# Fitting a minibinder to a helical face of chorismate mutase

This site on a Spirochaetota chorismate mutase poses a problem of mixed chemistry. Its helices and neighbouring loops present lysines, glutamates, serines and asparagines, with a few hydrophobic side chains among them. Covering such a surface means displacing water, and polar groups that lose their water need new partners.

Target sequence: MPILKKLLDVRGAISFKEDNYSSIESAILKFFSVFFNKNKLKNANILSVIVVAPPSLKSCYPCSILRKNGFTFPCITVSDILVDGTPQNILRFLIRIKSHRKVEALYLEEAENLLRNIDKNNTES

Starting binder, 78 residues: GRRIFFLTDEKGNLNLMDPQSGKPLAKVAKKPKSAEEAIEAAKAYLKKKGIPAEIKSYDATQKSKDRLEVIIIVELLQ

Predicted complex (target, then binder):
């Protein structure tokens, strides 16, 4: 019998250093490289991605960067809401995945602080 | 051109990365001590393999005294 793949929705985030193409591209490539390797995934396992960008982001569309780098999954970019104290240098991801393995969320760079706050408040995000 | 990239692993070694799986394809340099050293190793690797490419950007972060994290983004020339 074939191994049954499950439908999963997984969150992630990474910070970027500057609002420009190179910094956003570096962040995106690092995030997906680590995410795929950690979870033993490939591009083909991804059904769709929503990228949540800070409302201040002006330089580029993150999903265009993904397409330029050969990621073929459906992807849209949406603007986050502006809440006082929220860092404006974080890309967040909601990733729909088909996998036979458990898939873990990934929070990198300054976004690791989001993971710490999520654990404290559990269920907020 | 499509983009490829080099990234340091948890041991500090610079690897050519498969963007579609996140798996290292080749270890390119052992624990480069600077971004410049990592960039030169990436250039040497591309030259050795006959891959026409242009380095578009890089980023380096000192994670600890002994751990430098580097990502190098390269555009393939066709």
């Amino acid at each position: 019998m074939p191994i049954l793949k499950k439908l999963l929705d997984v969150r992630g985030a990474i910070s970027f250093k500057e609002d420009n193409y190179s910094s956003i591209e570096s962040a995106i490539l690092k995030f997906f490289s680590v995410f795929f390797n950690k979870n033993k995934l490939k591009n083909a396992n991804i059904l769709s991605v929503i990228v949540v960008a800070p409302p201040s982001l002006k330089s580029c569309y993150p999903c265009s960067i993904l397409r330029k780098n050969g990621f073929t999954f459906p992807c849209i970019t949406v603007s986050d809401i502006l809440v006082d104290g929220t860092p404006q240098n974080i890309l967040r991801f909601l990733i729909r995945i088909k996998s036979h393995r458990k898939v873990e969320a990934l929070y990198l760079e300054e976004a690791e602080n989001l993971l710490r706050n999520i654990d404290k408040n559990n269920t907020e995000s | 051109g499509r983009r490829i990239f080099f990234l340091t692993d948890e041991k500090g070694n610079l690897n050519l990365m498969d963007p579609q799986s996140g798996k290292p394809l080749a270890k390119v340099a052992k624990k480069p001590k600077s971004a410049e050293e990592a960039i030169e190793a990436a250039k040497a690797y591309l030259k050795k393999k006959g891959i026409p490419a242009e380095i578009k950007s890089y980023d380096a972060t000192q994670k600890s005294k002994d751990r430098l994290e580097v990502i190098i983004i390269v555009e393939l020339l066709q």

All structures and outcomes here are computed, not measured. Each trial makes two mutations in the running best, initially the starting binder, and they are carried forward only if predicted binding improves.

## Trial 1: F5S/E69S

Binder Phe5, on the first strand, rests against target Leu29 and Ser33. Binder Glu69, on the fifth, pairs with target Lys30 but also lies near the like-charged Glu109. After F5S/E69S, the binder is predicted to bind more loosely. No reliable pose emerges. Serine would leave the ring's space unfilled, though either mutation could be responsible.

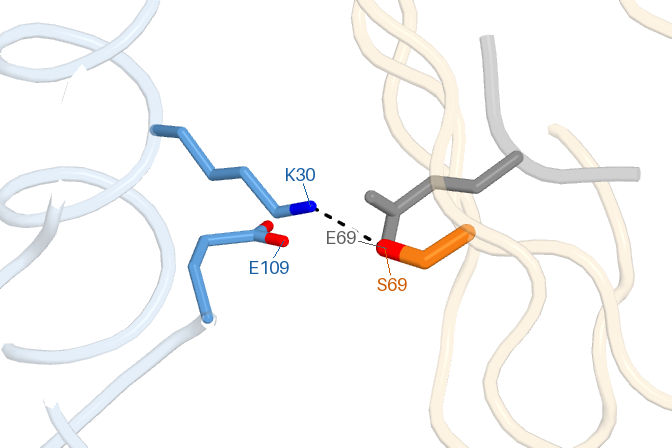
E69S beside target Lys30 and Glu109, with the old side chain gray, the new one orange and target residues blue. Throughout, dashed lines are the polar contacts of just the one model drawn; the discussion ignores those that don't recur across predictions.

## Trial 2: K23Q/K63D

Binder Lys23, in a loop, grazes target Asn37, while binder Lys63, on the fourth strand, forms a salt bridge with target Glu109 near Lys30. Relative to the running best, K23Q/K63D is expected to bind far worse. The pose is uncertain, but I suspect the charge reversal, which would set one carboxylate against another.

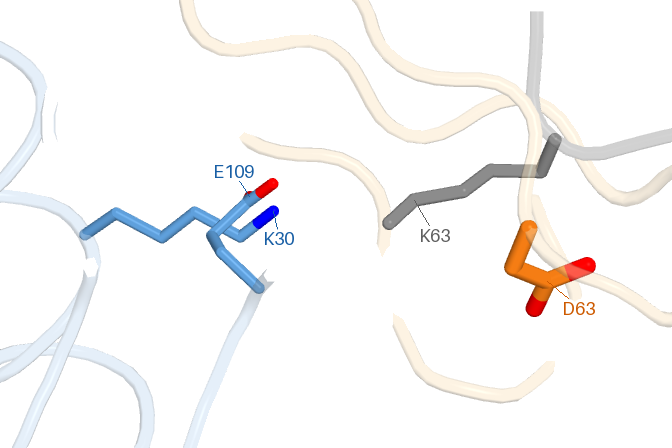
K63D with target Lys30 and Glu109.

## Trial 3: R3Q/A60E

Binder Arg3, on the first strand, makes a salt bridge to target Glu25, close to Lys68. The backbone of binder Ala60 hydrogen-bonds to target Lys17. Introducing R3Q/A60E sharply lowers the predicted affinity, and the binder cannot be placed with confidence. Glutamine cannot supply the charge for Glu25, whereas the backbone bond could in principle survive a new side chain.

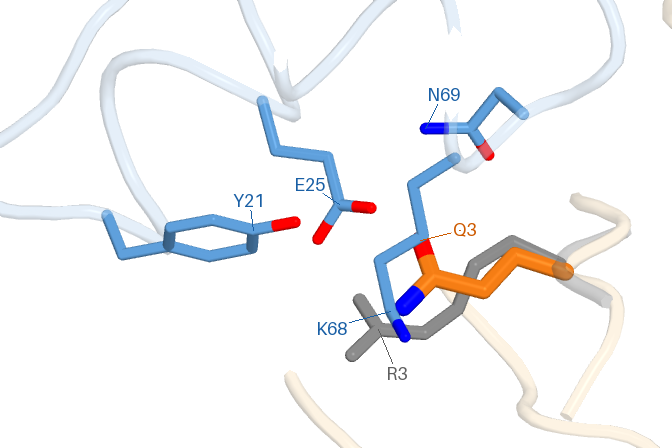
R3Q, overlaid on the earlier pose, with target Tyr21, Glu25, Lys68 and Asn69.

## Trial 4: F5Y/E69H

These mutations revisit binder Phe5, against target Leu29 and Ser33, and binder Glu69, paired with target Lys30. With F5Y/E69H in place, modelled binding is much weaker, with no dependable pose. Tyrosine's hydroxyl may lack room or a partner, or histidine may sit poorly near the lysine. The pair does not separate these possibilities.

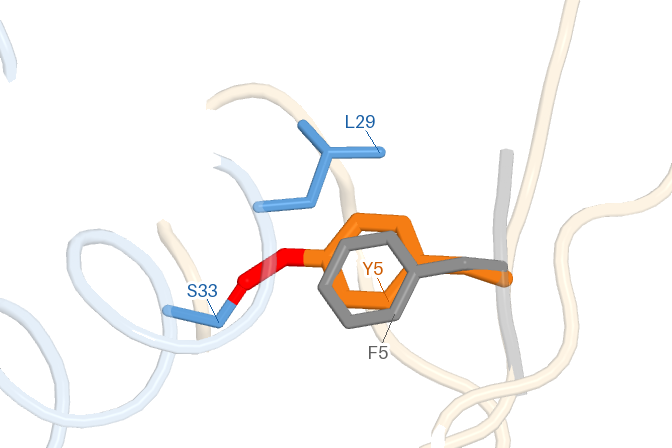
F5Y with target Leu29 and Ser33.

## Trial 5: S21N/T61V

Binder Ser21, in a loop, lightly contacts target Phe36, Asn37, Leu41 and Lys42. Binder Thr61, on the fourth strand, hydrogen-bonds to target Lys17. After S21N/T61V, the computed binding is looser. Binder Asn21 now leans on target Lys42, while Val61 only brushes target Glu109. Valine has threonine's shape without its hydroxyl, so the lost hydrogen bond may outweigh the new packing.

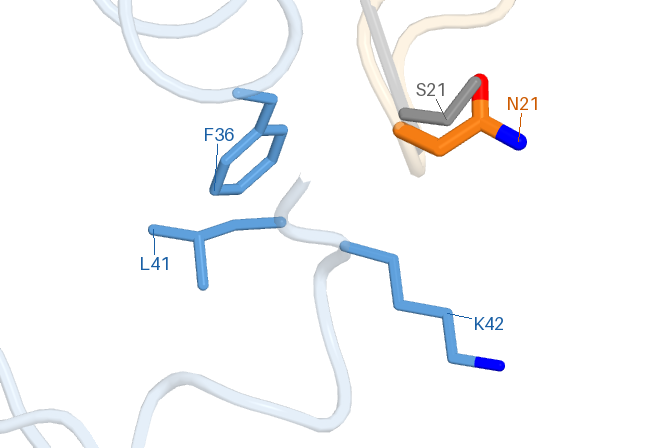
S21N with target Phe36, Leu41 and Lys42.

## Trial 6: R3F/S21N

Here binder Arg3, the partner of target Glu25, changes along with the lightly engaged Ser21. Relative to the running best, R3F/S21N is predicted to bind far worse. The pose is unresolved. Since the previous variant kept a pose with Asn21, suspicion falls on offering a nonpolar ring to the target's carboxylate.

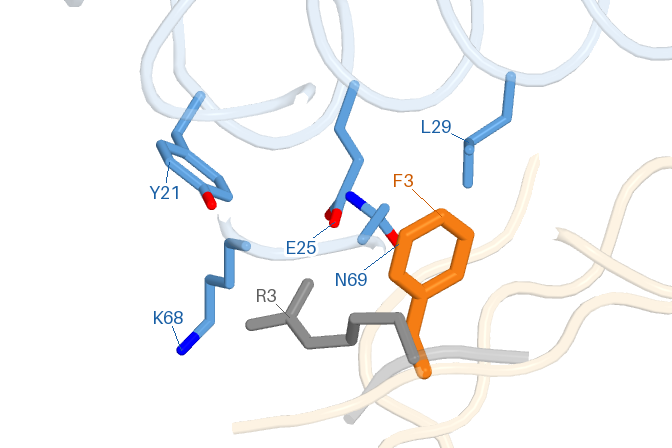
R3F, overlaid on the earlier pose, with target Glu25, Leu29 and Lys68.

## Trial 7: Q20N/G22Q

Binder Gln20 packs against target Asn43, makes hydrogen bonds to it, including one between backbones, and reaches the backbone of target Gly70. In the same loop, binder Gly22 skims target Ser33, Phe36 and Asn37. Introducing Q20N/G22Q lowers the expected affinity and leaves the placement uncertain. Asparagine, one methylene shorter, may not span the same partners, and glutamine's effect at position 22 is unknown.

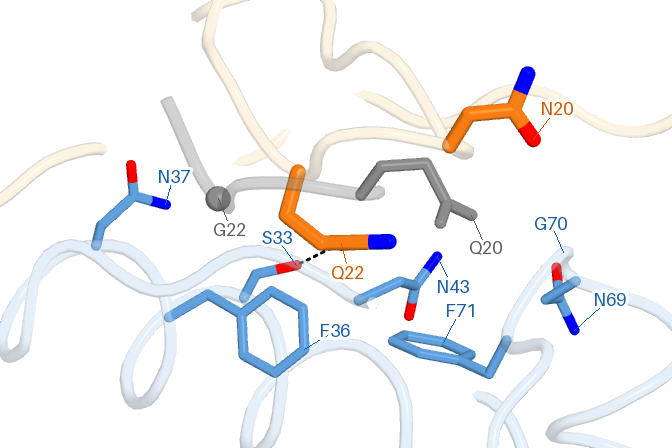
Q20N/G22Q with target Ser33, Phe36, Asn37, Asn43 and Gly70.

## Trial 8: S57L/E75N

Binder Ser57, on the fourth strand, just reaches target Ser22 and Ser26, and binder Glu75 has no consistent partner on the target. With S57L/E75N in place, predicted binding falls steeply, without a trustworthy pose. Such sparse contacts do not explain the drop, although leucine might crowd the two serines.

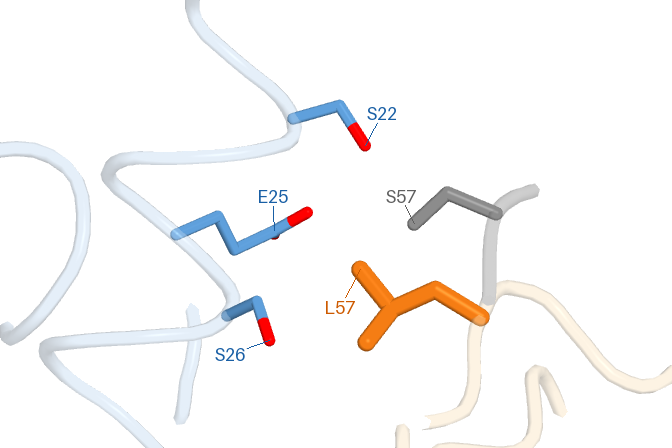
S57L with target Ser22, Glu25 and Ser26.

## Trial 9: I71Y/E75Q

Binder Ile71, on the fifth strand, lies against target Ser26, while binder Glu75 stays largely clear of the target. After I71Y/E75Q, the binder is expected to bind much more loosely. No pose is convincing. Tyrosine may be too long to fit between strand and helix, though both variants lacking Glu75 fare badly, so that residue could matter too.

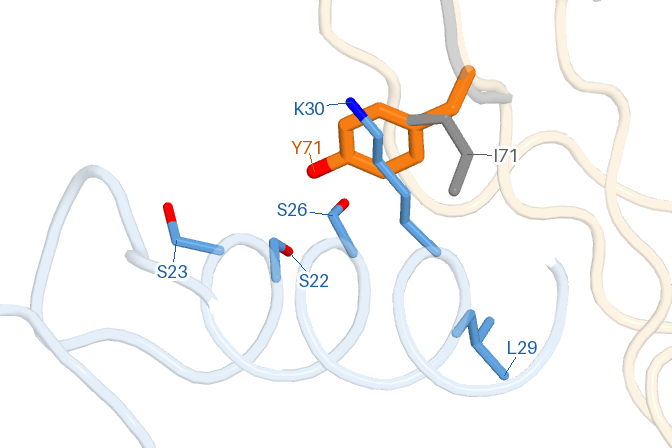
I71Y, overlaid on the earlier pose, with target Ser26, Leu29 and Lys30.

## Trial 10: R2M/Q20K

Binder Arg2 makes no lasting target contact, whereas binder Gln20 hydrogen-bonds to target Asn43 and Gly70. Relative to the running best, R2M/Q20K is predicted to bind worse. Its position on the target is unclear. Lysine's side chain can donate hydrogen bonds but cannot accept them, so it may substitute poorly for the amide in this loop.

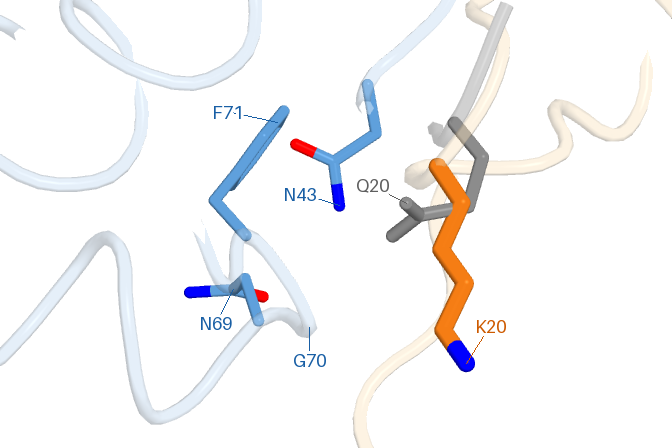
Q20K with target Asn43, Asn69, Gly70 and Phe71.

## Trial 11: R3Y/I73F

Binder Arg3 pairs with target Glu25, and binder Ile73, on the fifth strand, sits against target Glu25, Ser26 and Leu29. Introducing R3Y/I73F greatly lowers the computed affinity. No credible pose remains. Two rings now address the same stretch of helix, so crowding may compound the loss of charge.

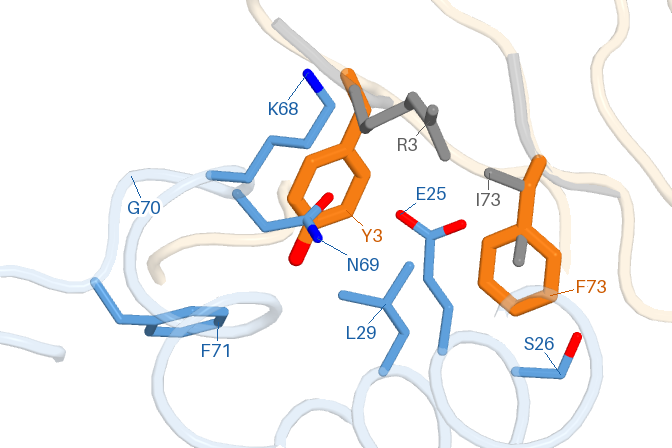
R3Y/I73F, overlaid on the earlier pose, with target Glu25, Ser26, Leu29 and Lys68.

## Trial 12: R3Q/G22D

The residues replaced are binder Arg3, bridging to target Glu25, and binder Gly22, just within reach of target Ser33, Phe36 and Asn37. With R3Q/G22D in place, modelled binding is far weaker and the pose is undefined. Gln3 has now fared badly with two different companions, which points to the missing salt bridge without clearing Asp22.

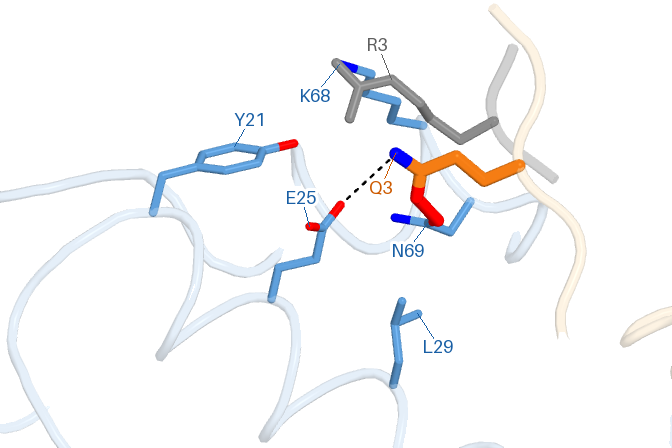
R3Q with target Glu25, Leu29 and Lys68.

## Trial 13: R3F/E69Y

Binder Arg3 and Glu69 form salt bridges with target Glu25 and Lys30, respectively. After R3F/E69Y, the binder is predicted to bind much more loosely, and it finds no settled position. Exchanging two charged residues for rings plausibly suits this polar helix poorly, but Phe3 could account for the result by itself.

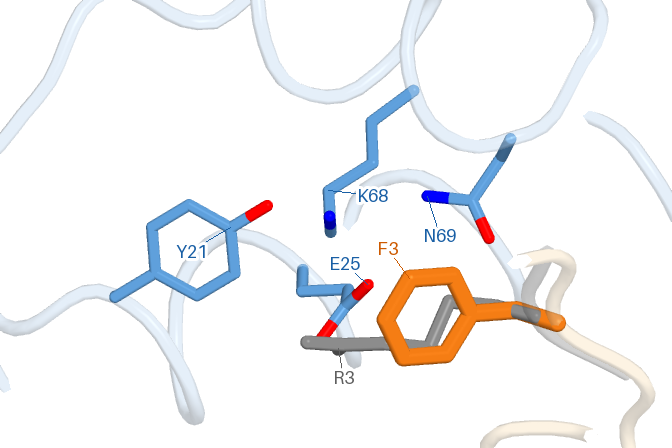
R3F, overlaid on the earlier pose, with target Tyr21, Glu25, Lys68 and Asn69.

## Trial 14: R3I/K63R

Binder Arg3 pairs with target Glu25, and binder Lys63 with target Glu109. Relative to the running best, R3I/K63R is expected to bind worse. Binder Arg63 keeps the salt bridge, still near target Lys30, while binder Ile3 packs against target Asn69 and gives up the Glu25 pairing. Position 3 is therefore the likelier cause, with packing apparently a poor substitute for charge.

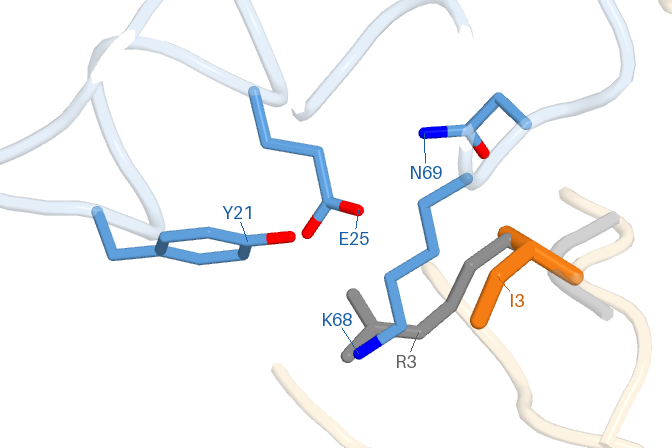
R3I with target Tyr21, Glu25, Lys68 and Asn69.

## Trial 15: G22K/E69N

Binder Gly22 makes only glancing contact with target Ser33, Phe36 and Asn37. Binder Glu69 lies between the attraction of target Lys30 and the repulsion of Glu109. Introducing G22K/E69N raises the predicted affinity, and this variant becomes the running best.

Binder Lys22 lies across target Ser33, Phe36 and Phe71, and hydrogen-bonds to the backbone of target Asn69, while its own backbone bonds to target Asn37. Binder Asn69 has no steady partner, but binder Asp59 now pairs with target Lys30, and Ile71 gains target Leu29. Binder Gln20 loses its hydrogen bonds, so neither these nor the Glu69 salt bridge is indispensable. Lysine's long aliphatic stem and relief of the repulsion from Glu109 may both contribute.

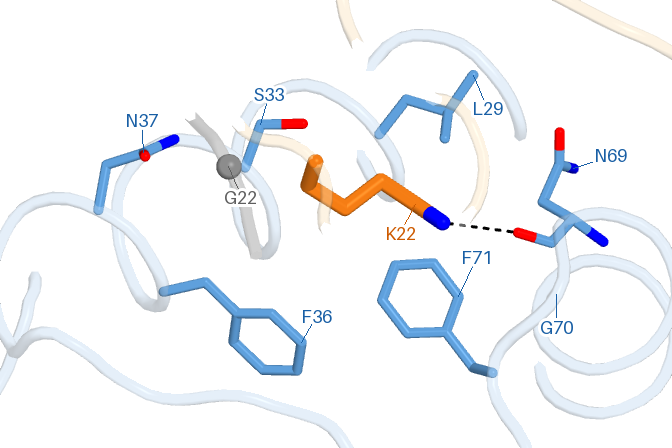
G22K with target Ser33, Phe36, Asn37, Asn69 and Phe71.

## Trial 16: L7F/D59S

Binder Leu7, on the first strand, brushes target Lys30 and Ser33. Binder Asp59, on the fourth, packs against target Lys17 and forms salt bridges with both Lys17 and Lys30. With L7F/D59S in place, computed binding drops sharply, and no pose can be trusted. With Glu69 already gone, serine probably leaves those two lysines without a countercharge.

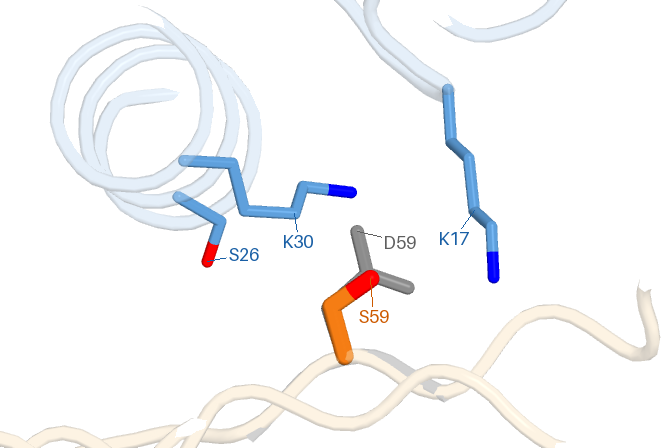
D59S, overlaid on the earlier pose, with target Lys17, Ser26 and Lys30.

## Trial 17: A29G/P52K

Neither binder Ala29, on the third strand, nor binder Pro52, in a loop, has a persistent target contact. After A29G/P52K, the binder is predicted to bind more tightly, and both mutations are carried forward. The new residues also stay off the target, so contacts do not explain the gain.

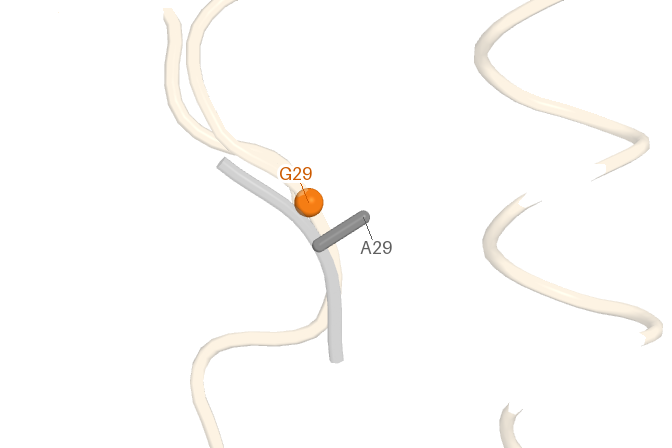
A29G, with no target residue close enough to draw.

## Trial 18: L7F/K27N

Binder Leu7 is only lightly engaged, at target Lys30 and Ser33, and binder Lys27, on the third strand, has no steady contact. Relative to the running best, L7F/K27N is predicted to bind far better, and it takes over.

Binder Phe7 packs against target Ser33, Val34 and Asn37, while Asn27 remains unengaged. The pose shifts: binder Phe5 gains target Asn69 and Phe71, and binder Glu10 meets target Lys38. Binder Lys22 gives up its contacts with target Ser33, Asn37 and Asn69. The broad ring probably covers this part of the helix better than leucine, although K27N may contribute indirectly. That makes D59S the likelier problem in trial 16.

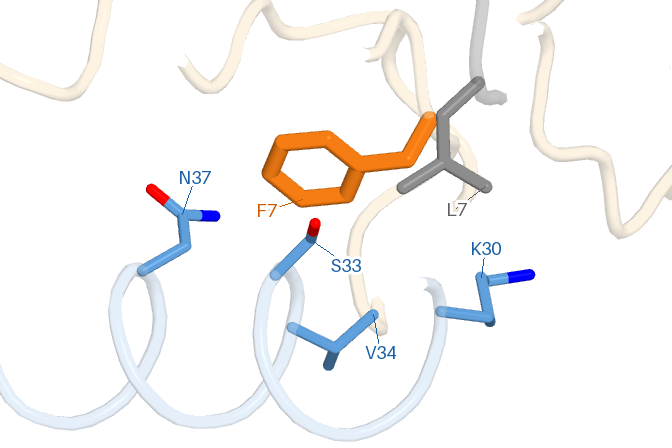
L7F with target Lys30, Ser33, Val34 and Asn37.

## Trial 19: R3E/F7I

Binder Arg3 still pairs with target Glu25, and binder Phe7 covers target Ser33, Val34 and Asn37. Introducing R3E/F7I lowers the predicted affinity a great deal, leaving no reliable pose. Glutamate would repel the target's Glu25, and isoleucine offers less surface than the ring. Either could be enough.

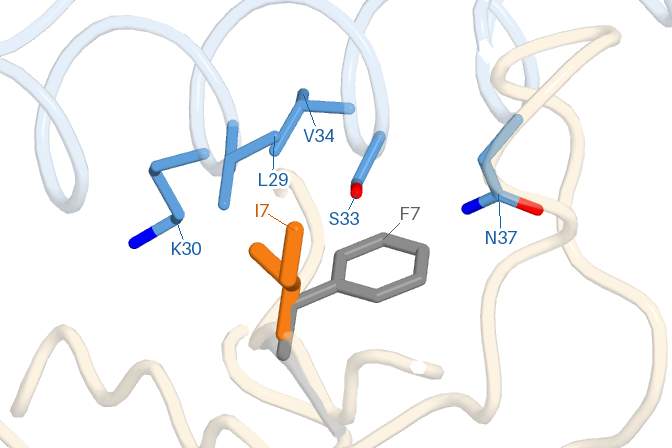
F7I, overlaid on the earlier pose, with target Ser33, Val34 and Asn37.

## The resulting design

The best design overall comes from trial 18 and carries L7F/G22K/K27N/A29G/P52K/E69N. It is predicted to bind far better than the starting binder, with a confidently modelled interface.

Final sequence: GRRIFFFTDEKGNLNLMDPQSKKPLANVGKKPKSAEEAIEAAKAYLKKKGIKAEIKSYDATQKSKDRLNVIIIVELLQ

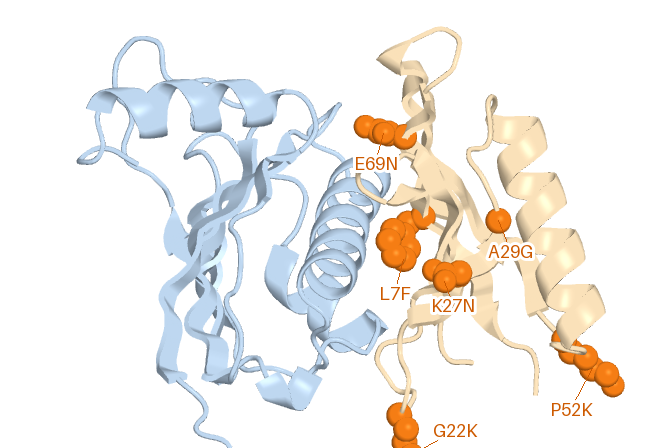
The whole final complex, target pale blue and binder pale orange, with side chains that differ from the start as orange spheres.

## What this target wants from a binder

The predictions favor hydrophobic packing along the target helix, bordered by matched charges. Binder Phe5 covers target Leu29, Asn69 and Phe71, and Phe7 covers Ser33, Val34 and Asn37. Binder Ile71 and Ile73 lie against target Ser26 and Leu29 and their neighbours, while binder Met17 and Leu25 meet target Phe36.

Around this core, the models favor arginine at binder position 3 for target Glu25, a positive side chain at 63 for Glu109, and acidic residues at 59 and 10 for Lys17 and Lys38. Binder Thr61 and the Ala60 backbone add hydrogen bonds to target Lys17, binder Thr8 bonds to target Lys30, and the neutral binder Asn69 bonds to target Glu109. The loop around binder Lys22 seems more adaptable, ending with backbone hydrogen bonds to target Lys42 and Asn43.

Since every mutation comes with a companion, individual preferences remain inferences. Still, the predictions argue against replacing binder Arg3, removing the charge at 59, reversing it at 63, dropping the hydroxyl at 61, or putting aromatic rings at 71 and 73. They favor keeping phenylalanine at both 5 and 7, with a complementary partner for the target's charges on either side.